Nanobody design against a PemK/MazF family toxin

An arginine in a surface loop, next to a phenylalanine on a strand, marks the binding site on this bacterial type II toxin-antitoxin system toxin of the PemK/MazF family. All binding outcomes here were predicted from computer models of the complex, and neither structures nor outcomes were measured.

Target sequence: MKRPSDIIIDDFTDINLRTVVHVPIIVVCKNTSDYPGKYTARLWDIHKKPTRFVLVKEKIEEIRRCIPPHMARFEPESIDDPVIVETWI

Starting nanobody: QVQLQESGGGLVQPGGSLRLSCAASGDTSNIQLVGWYRQAPGHQRELVAVKLNDGSTSYTESVKGRFTISRDNARKMVYLQMNSLKPEDTAVYYCNADTTPGLYYTPDAYLYWGQGTQVTVSS

Predicted starting complex, target first:
Amino acid sequence: MKRPSDIIIDDFTDINLRTVVHVPIIVVCKNTSDYPGKYTARLWDIHKKPTRFVLVKEKIEEIRRCIPPHMARFEPESIDDPVIVETWI
Amino acid sequence: QVQLQESGGGLVQPGGSLRLSCAASGDTSNIQLVGWYRQAPGHQRELVAVKLNDGSTSYTESVKGRFTISRDNARKMVYLQMNSLKPEDTAVYYCNADTTPGLYYTPDAYLYWGQGTQVTVSS
Repeated sequence: MKRPSDIIIDDFTDINLRTVVHVPIIVVCKNTSDYPGKYTARLWDIHKKPTRFVLVKEKIEEIRRCIPPHMARFEPESIDDPVIVETWI
Repeated sequence: QVQLQESGGGLVQPGGSLRLSCAASGDTSNIQLVGWYRQAPGHQRELVAVKLNDGSTSYTESVKGRFTISRDNARKMVYLQMNSLKPEDTAVYYCNADTTPGLYYTPDAYLYWGQGTQVTVSS
């Protein structure tokens, strides 16, 4: 299977997320198969459509510093994918 | 289809400057963002700079304050101004145009690439 091409950026505060998606959601994961040992933050649309915009960092605090300040953090639900650490809305 | 052609690479001393140019042709109306990537020998290709249609930009940390991406839509040009060049900036630089609708994650990326231009920073 061909690996999808991600747009790995440094900081979500650099871009206006609403020009990319209608209702932005940032899903933070740890140790995904594509980025083993790393934290990732991927921009999603509220209808659960992932974009190709992703942060890749060593530590969770580095991710959190790169989230637009108006967004709120939510813990994952018990039925969520176990790699999901937190979601920002 | 979008065609991209880079120019402006070369050999430069540390501390020097170069300006890379990228000429776009073909069906450019659907471009959602433009960018510059680079690949050094033995490394994976990495994002250097991206510019979205709303004018916002993002840079990799190692080039912030030194590199500037710009776009001239009337001339269909993308530029990368590279100042205060360091030996670690040595790489092949690629122009990129992304036409993916909504930039959503899909199996079929709508990415277009130039052939690359070599930048060598050496004392």

Numbering runs sequentially along each chain, without an antibody scheme. Initially, the binder's CDR3 surrounded that arginine, target Arg52, while Leu33 of CDR1 and Leu52 of CDR2 lay against target Phe53. CDR2 also reached target Asp14 and Thr19, and the framework met target Ile9 and Asp10. Every mutation was made in the binder, on the current lead, meaning the best design so far.

Trial 1. Mutating leucine 33 to isoleucine in CDR1 was predicted to be damaging. Both side chains touched target Phe53, but binder Leu47 lost target Ile9, and binder Ser58 lost its hydrogen bond to target Asp14. Branching closer to the backbone may have shifted how the nanobody sat.

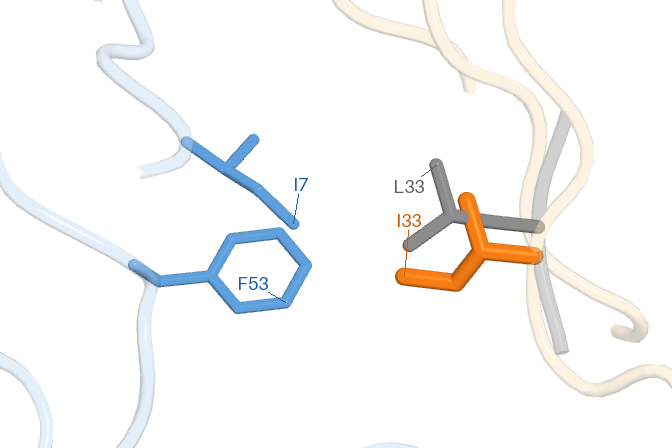
Leucine 33 to isoleucine near target Ile7 and Phe53, with the old side chain gray, the new one orange and target residues blue. Each close-up shows one of several predicted models, with close polar atoms joined by dashes; the text counts only contacts that most of the models share.

Trial 2. Aspartate 54 to serine and tyrosine 59 to glycine in CDR2, with glycine 102 to isoleucine and tyrosine 105 to aspartate in CDR3, were predicted to be severely damaging. No reliable binding arrangement emerged. Binder Asp54 had hydrogen-bonded to target Thr19, and Tyr105 had rested against target Pro4, Pro50 and Arg52. The other two positions had hardly made contact, but blame could not be apportioned.

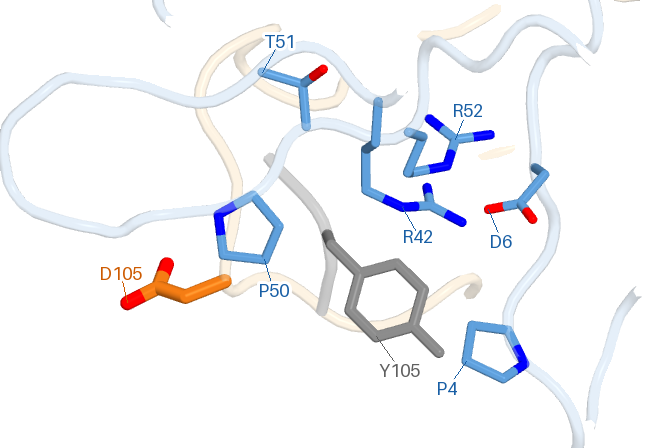
Tyrosine 105 to aspartate, overlaid on the earlier pose, near target Pro4, Pro50 and Arg52.

Trial 3. Aspartate 98 to glutamine, alone in CDR3, was predicted to be highly damaging. The aspartate had formed a salt bridge with target Arg52, and without it the model found no convincing placement. Glutamine can form hydrogen bonds but is neutral and longer, suggesting that a short, negative side chain mattered here.

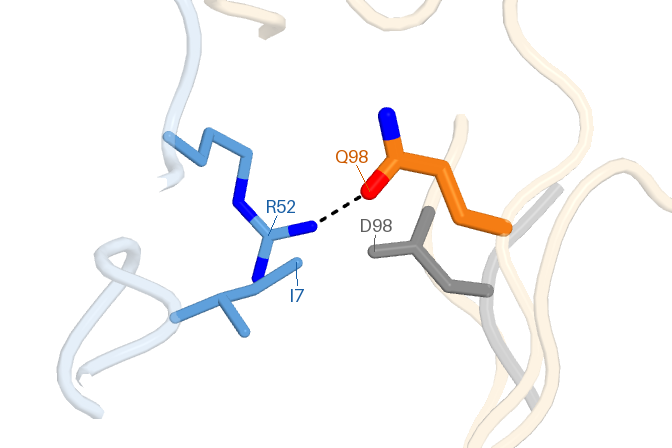
Aspartate 98 to glutamine beside target Ile7 and Arg52.

Trial 4. Combining leucine 52 to valine with leucine 103 to methionine gave a strongly damaging prediction. Both leucines had contacted target Phe53, and Leu103 also touched target Val20. Although the replacements were hydrophobic, the binder's position became uncertain. The shorter valine or the more flexible methionine may have fitted this patch poorly.

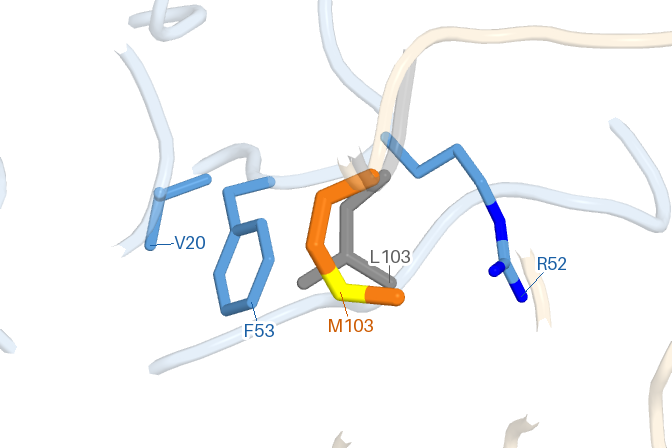
Leucine 103 to methionine among target Val20, Arg52 and Phe53.

Trial 5. Tyrosine 59 to glutamate with aspartate 98 to glycine was predicted to be very damaging. No dependable complex was obtained. Glycine removed the charged partner of target Arg52, while glutamate brought negative charge to a position that had grazed target Asp10 and Asp14. Either could have contributed.

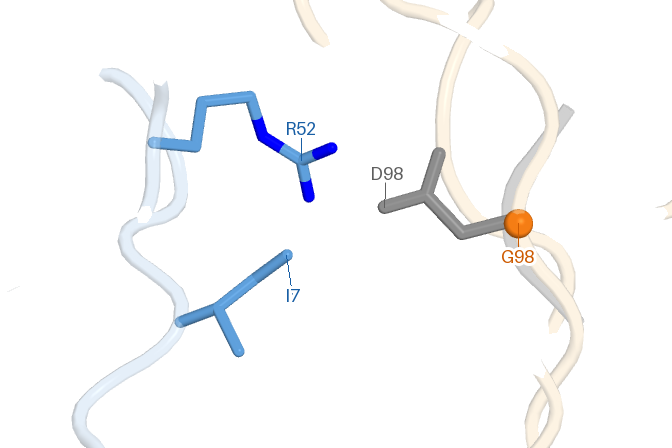
Aspartate 98 to glycine, overlaid on the earlier pose, near target Ile7 and Arg52.

Trial 6. Leucine 33 to phenylalanine, leucine 52 to isoleucine, serine 58 to glycine and aspartate 98 to proline were together predicted to be damaging. The set reshaped two side chains facing target Phe53, and removed the hydroxyl bonded to target Asp14 and the charge paired with target Arg52. The docking was too uncertain to explain why the setback was milder than for glutamine 98 alone.

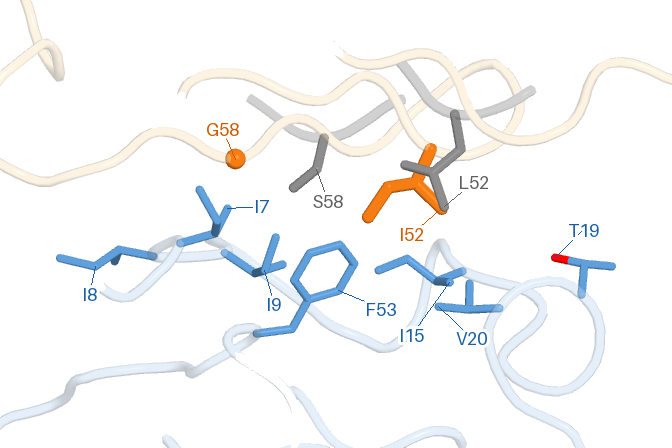
Leucine 52 to isoleucine and serine 58 to glycine near target Ile9, Ile15, Thr19 and Phe53.

Trial 7. The prediction for leucine 52 to isoleucine with tyrosine 104 to phenylalanine was damaging. Binder Ile52 kept target Phe53 and added Ile15. Binder Phe104, lacking a hydroxyl, gave up the hydrogen bond to target Asp45, but still lay against Asp45, Lys49 and Thr51 and reached Val21. The extra contacts did not translate into a better design.

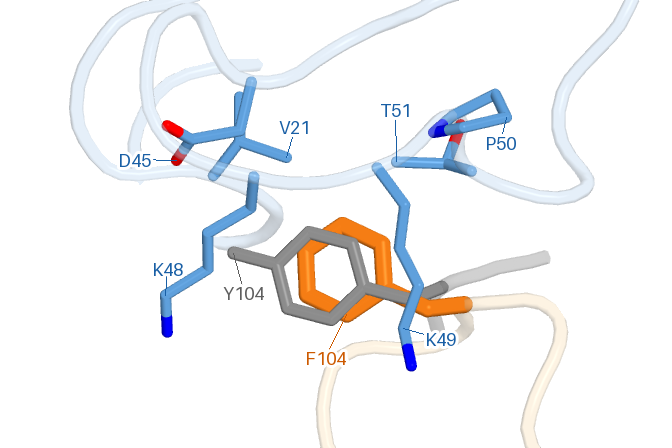
Tyrosine 104 to phenylalanine beside target Val21, Asp45, Lys49 and Thr51.

Trial 8. Tyrosine 104 to phenylalanine by itself was predicted to be tolerated. The ring stayed against target Asp45, Lys49 and Thr51 and also met Pro50, while binder Leu47 lost target Ile9. The hydrogen bond to Asp45 thus seemed dispensable, pointing to isoleucine 52 as the liability in the previous pair. With no gain, the mutation was not kept.

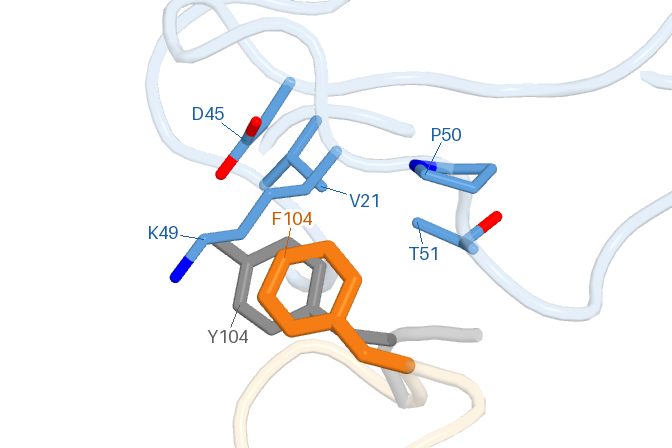
Tyrosine 104 to phenylalanine with target Asp45, Lys49, Pro50 and Thr51.

Trial 9. Four CDR3 mutations, aspartate 98 to asparagine, glycine 102 to serine, tyrosine 105 to arginine and threonine 106 to glycine, were predicted to be severely damaging. The binder could not be placed with confidence. Positions 102 and 106 had only brushed the target, but the other mutations removed a negative charge and added a positive one beside target Arg52, plausibly replacing attraction with repulsion.

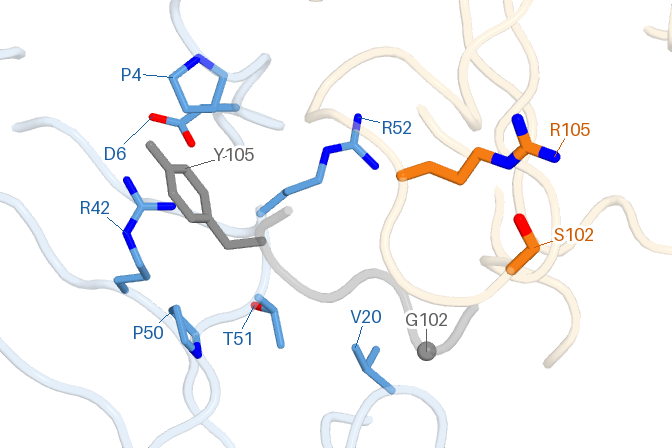
Tyrosine 105 to arginine and glycine 102 to serine, overlaid on the earlier pose, near target Val20, Pro50 and Arg52.

Trial 10. Leucine 111 to isoleucine in CDR3 was predicted to be advantageous, and the variant became the current lead. Both residues leaned on target Arg52, so the contacts did not explain the gain. Isoleucine may have fitted the arginine more closely or steadied the loop.

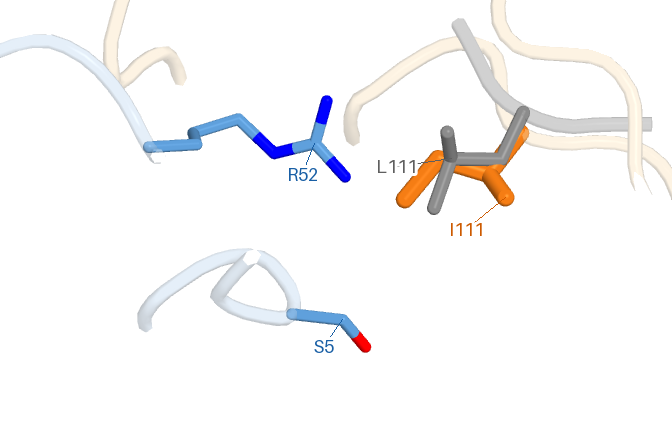
Leucine 111 to isoleucine near target Ser5 and Arg52.

Trial 11. Tyrosine 104 to threonine with alanine 109 to threonine earned an advantageous prediction, and both were carried forward. Binder Thr104 lost the tyrosine's hold on target Asp45 and Lys49, merely skimming Pro50, Thr51 and Arg52. Position 109 lost its faint contact with target Arg52. In CDR2, however, Leu52 gained target Thr19, Asp54 hydrogen-bonded to target Asn16, and Ser56 met target Ile15, although Ser58 packed less against target Asp14. The binder may have settled differently, favoring CDR2.

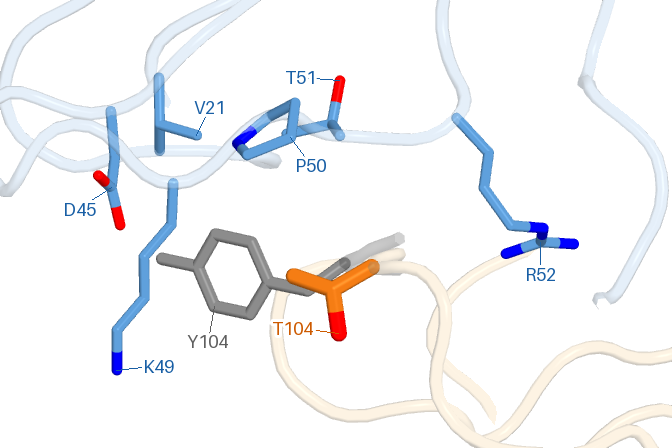
Tyrosine 104 to threonine near target Asp45, Lys49, Pro50 and Thr51.

Trial 12. Threonine 104 to phenylalanine was predicted to be damaging. The ring contacted target Val21, Asp45, Lys49 and Thr51, but binder Leu52 lost target Thr19 and Asp54 lost its bond to target Asn16. In this version of the loop, a large residue at 104 apparently came at the expense of CDR2.

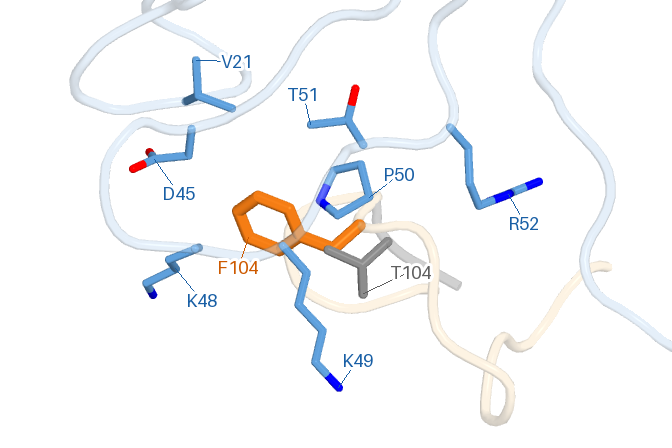
Threonine 104 to phenylalanine among target Val21, Asp45, Lys49 and Thr51.

Trial 13. Leucine 52 to glycine, aspartate 54 to arginine, tyrosine 59 to glutamate and threonine 104 to isoleucine were predicted to be highly damaging, and no credible complex resulted. Binder Leu52 had covered target Ile15 and Thr19, and Asp54 had hydrogen-bonded to target Asn16 and Thr19. Deleting one side chain and reversing the other's charge probably undermined CDR2, though no mutation was isolated.

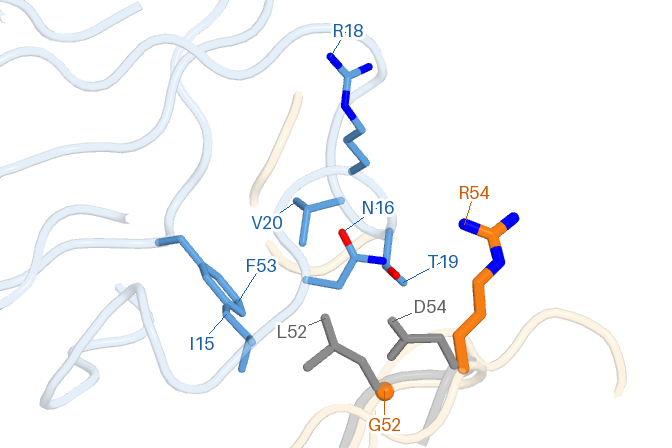
Aspartate 54 to arginine and leucine 52 to glycine, overlaid on the earlier pose, near target Ile15, Asn16 and Thr19.

Trial 14. Leucine 103 to isoleucine was tolerated in the prediction, leaving the current lead unchanged. Isoleucine preserved the contacts with target Val20 and Phe53 and the main-chain hydrogen bond to target Arg52, and also packed against that arginine. Binder Ser56 gained a bond to the backbone of target Asn16, without net benefit. Either branched hydrophobic residue seemed to fit.

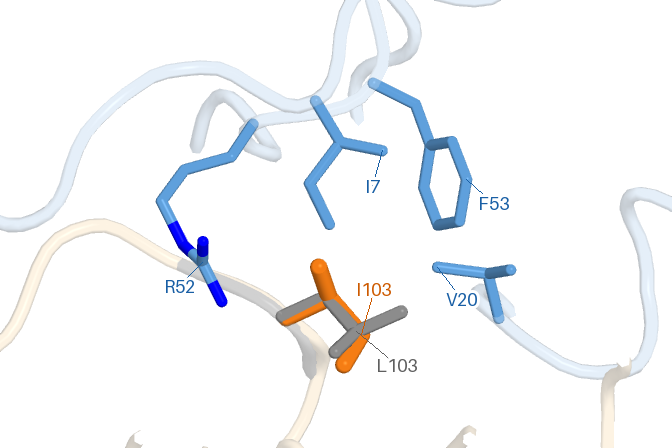
Leucine 103 to isoleucine beside target Val20, Arg52 and Phe53.

Trial 15. Leucine 52 to tryptophan, serine 58 to tyrosine, leucine 103 to aspartate and threonine 106 to methionine were jointly predicted to be very damaging. The binding geometry became unreliable. Large rings replaced smaller residues facing target Ile15, Thr19 and Asp14, and a charge replaced the leucine on target Val20 and Phe53. Crowding and charge burial were both plausible causes, while position 106 had scarcely touched target Pro4.

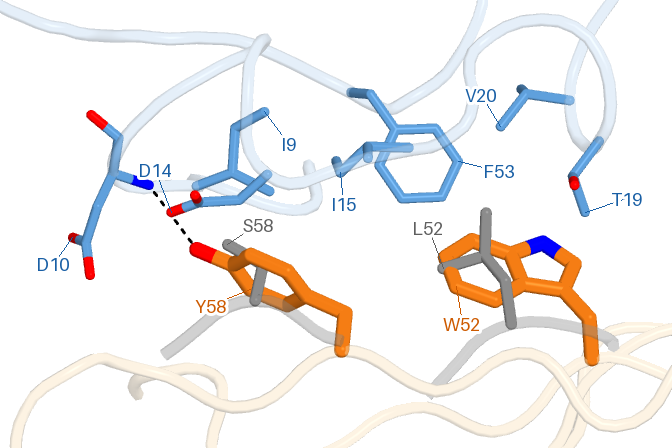
Serine 58 to tyrosine and leucine 52 to tryptophan near target Asp14, Ile15, Thr19 and Phe53.

Trial 16. Threonine 100 to lysine, threonine 104 to phenylalanine, tyrosine 105 to valine and tyrosine 110 to proline were predicted to be advantageous, and all entered the current lead. Binder Phe104 lay against target Val21, Lys49 and Thr51. Val105 kept the tyrosine's contacts with target Arg3, Pro50 and Arg52, trading hydrogen bonds to Asp6 and Arg42 for a backbone bond to Pro50. Binder Gly102 gained a backbone bond to target Arg52, and Ser58 again packed against target Asp14. Lys100 only grazed the target, and Pro110 made no lasting contact. Since phenylalanine alone had been damaging, its companions presumably reshaped the loop or outweighed its cost.

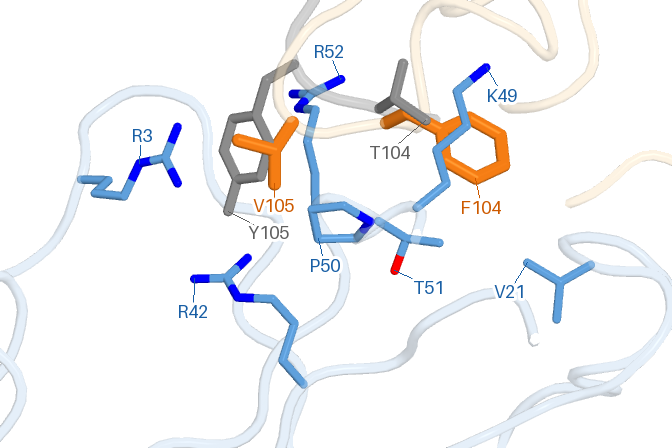
Tyrosine 105 to valine and threonine 104 to phenylalanine near target Arg3, Val21, Lys49, Pro50 and Arg52.

Trial 17. Aspartate 98 to glutamine with glycine 102 to alanine was predicted to be severely damaging. Both positions lost target Arg52, removing the salt bridge and the backbone hydrogen bond. Binder Ser58 also left target Asp14, and Val105 left target Arg3. This echoed the earlier result for glutamine 98, although alanine's share remained unknown.

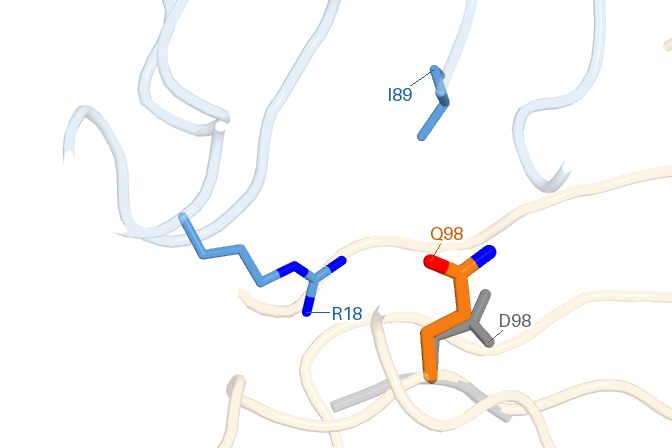
Aspartate 98 to glutamine, with the old binder overlaid on the new pose, near target Arg18 and Ile89.

Trial 18. Leucine 103 to proline drew a strongly damaging prediction. Proline lacks the backbone NH and restricts the chain's shape, which probably explained the lost main-chain bond to target Arg52. The residue left target Val20 and Phe53 for Asp45. Its binder neighbors suffered too: Gly102 lost target Arg52, and Phe104 lost target Val21 and Lys49.

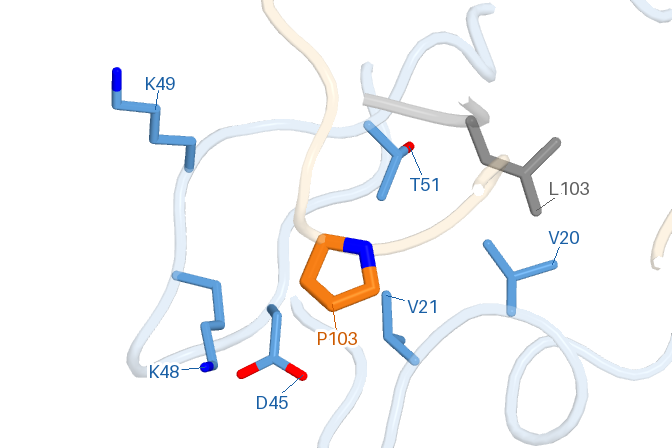
Leucine 103 to proline, with the old binder overlaid on the new pose, near target Val20, Val21 and Asp45.

The best design overall came from trial 16. It was predicted to be far better than the start, with a confidently modeled interface. Its mutations, all in CDR3, gave Lys100, Phe104, Val105, Thr109, Pro110 and Ile111.

Final nanobody: QVQLQESGGGLVQPGGSLRLSCAASGDTSNIQLVGWYRQAPGHQRELVAVKLNDGSTSYTESVKGRFTISRDNARKMVYLQMNSLKPEDTAVYYCNADTKPGLFVTPDTPIYWGQGTQVTVSS

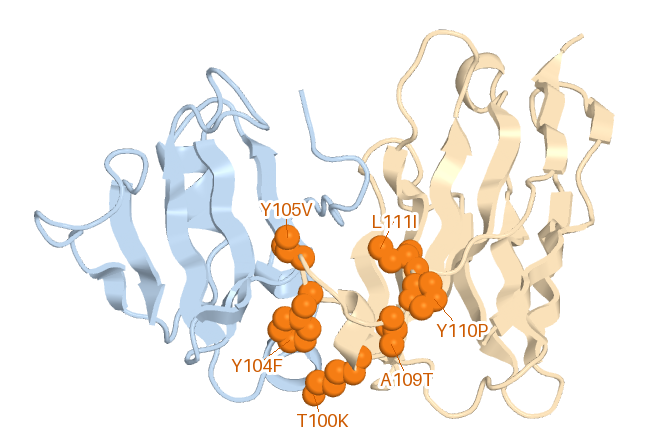
The final complex, with the target pale blue, the binder pale orange and side chains that differ from the start as orange spheres.

The predictions favored a binder built around target Arg52, with aspartate at binder position 98 for the salt bridge, isoleucine at 111 for packing, and backbone hydrogen bonds from Gly102 and residue 103. Target Val20 and Phe53 suited leucine or isoleucine at binder 103. Leucine was preferred at binder 33, against target Phe53, and at binder 52, against target Thr19. The short polar binder residues Asp54 and Ser58 served target Thr19 and Asp14, while framework Leu47 and Lys64, never varied, met target Ile9 and Asp10. Phenylalanine 104 and valine 105 covered target Val21 and Lys49 through Arg52, but were favored only as part of a combination. The predictions argued against removing the charge at 98, placing proline at 103, and making several drastic changes to CDR2 contact residues at once.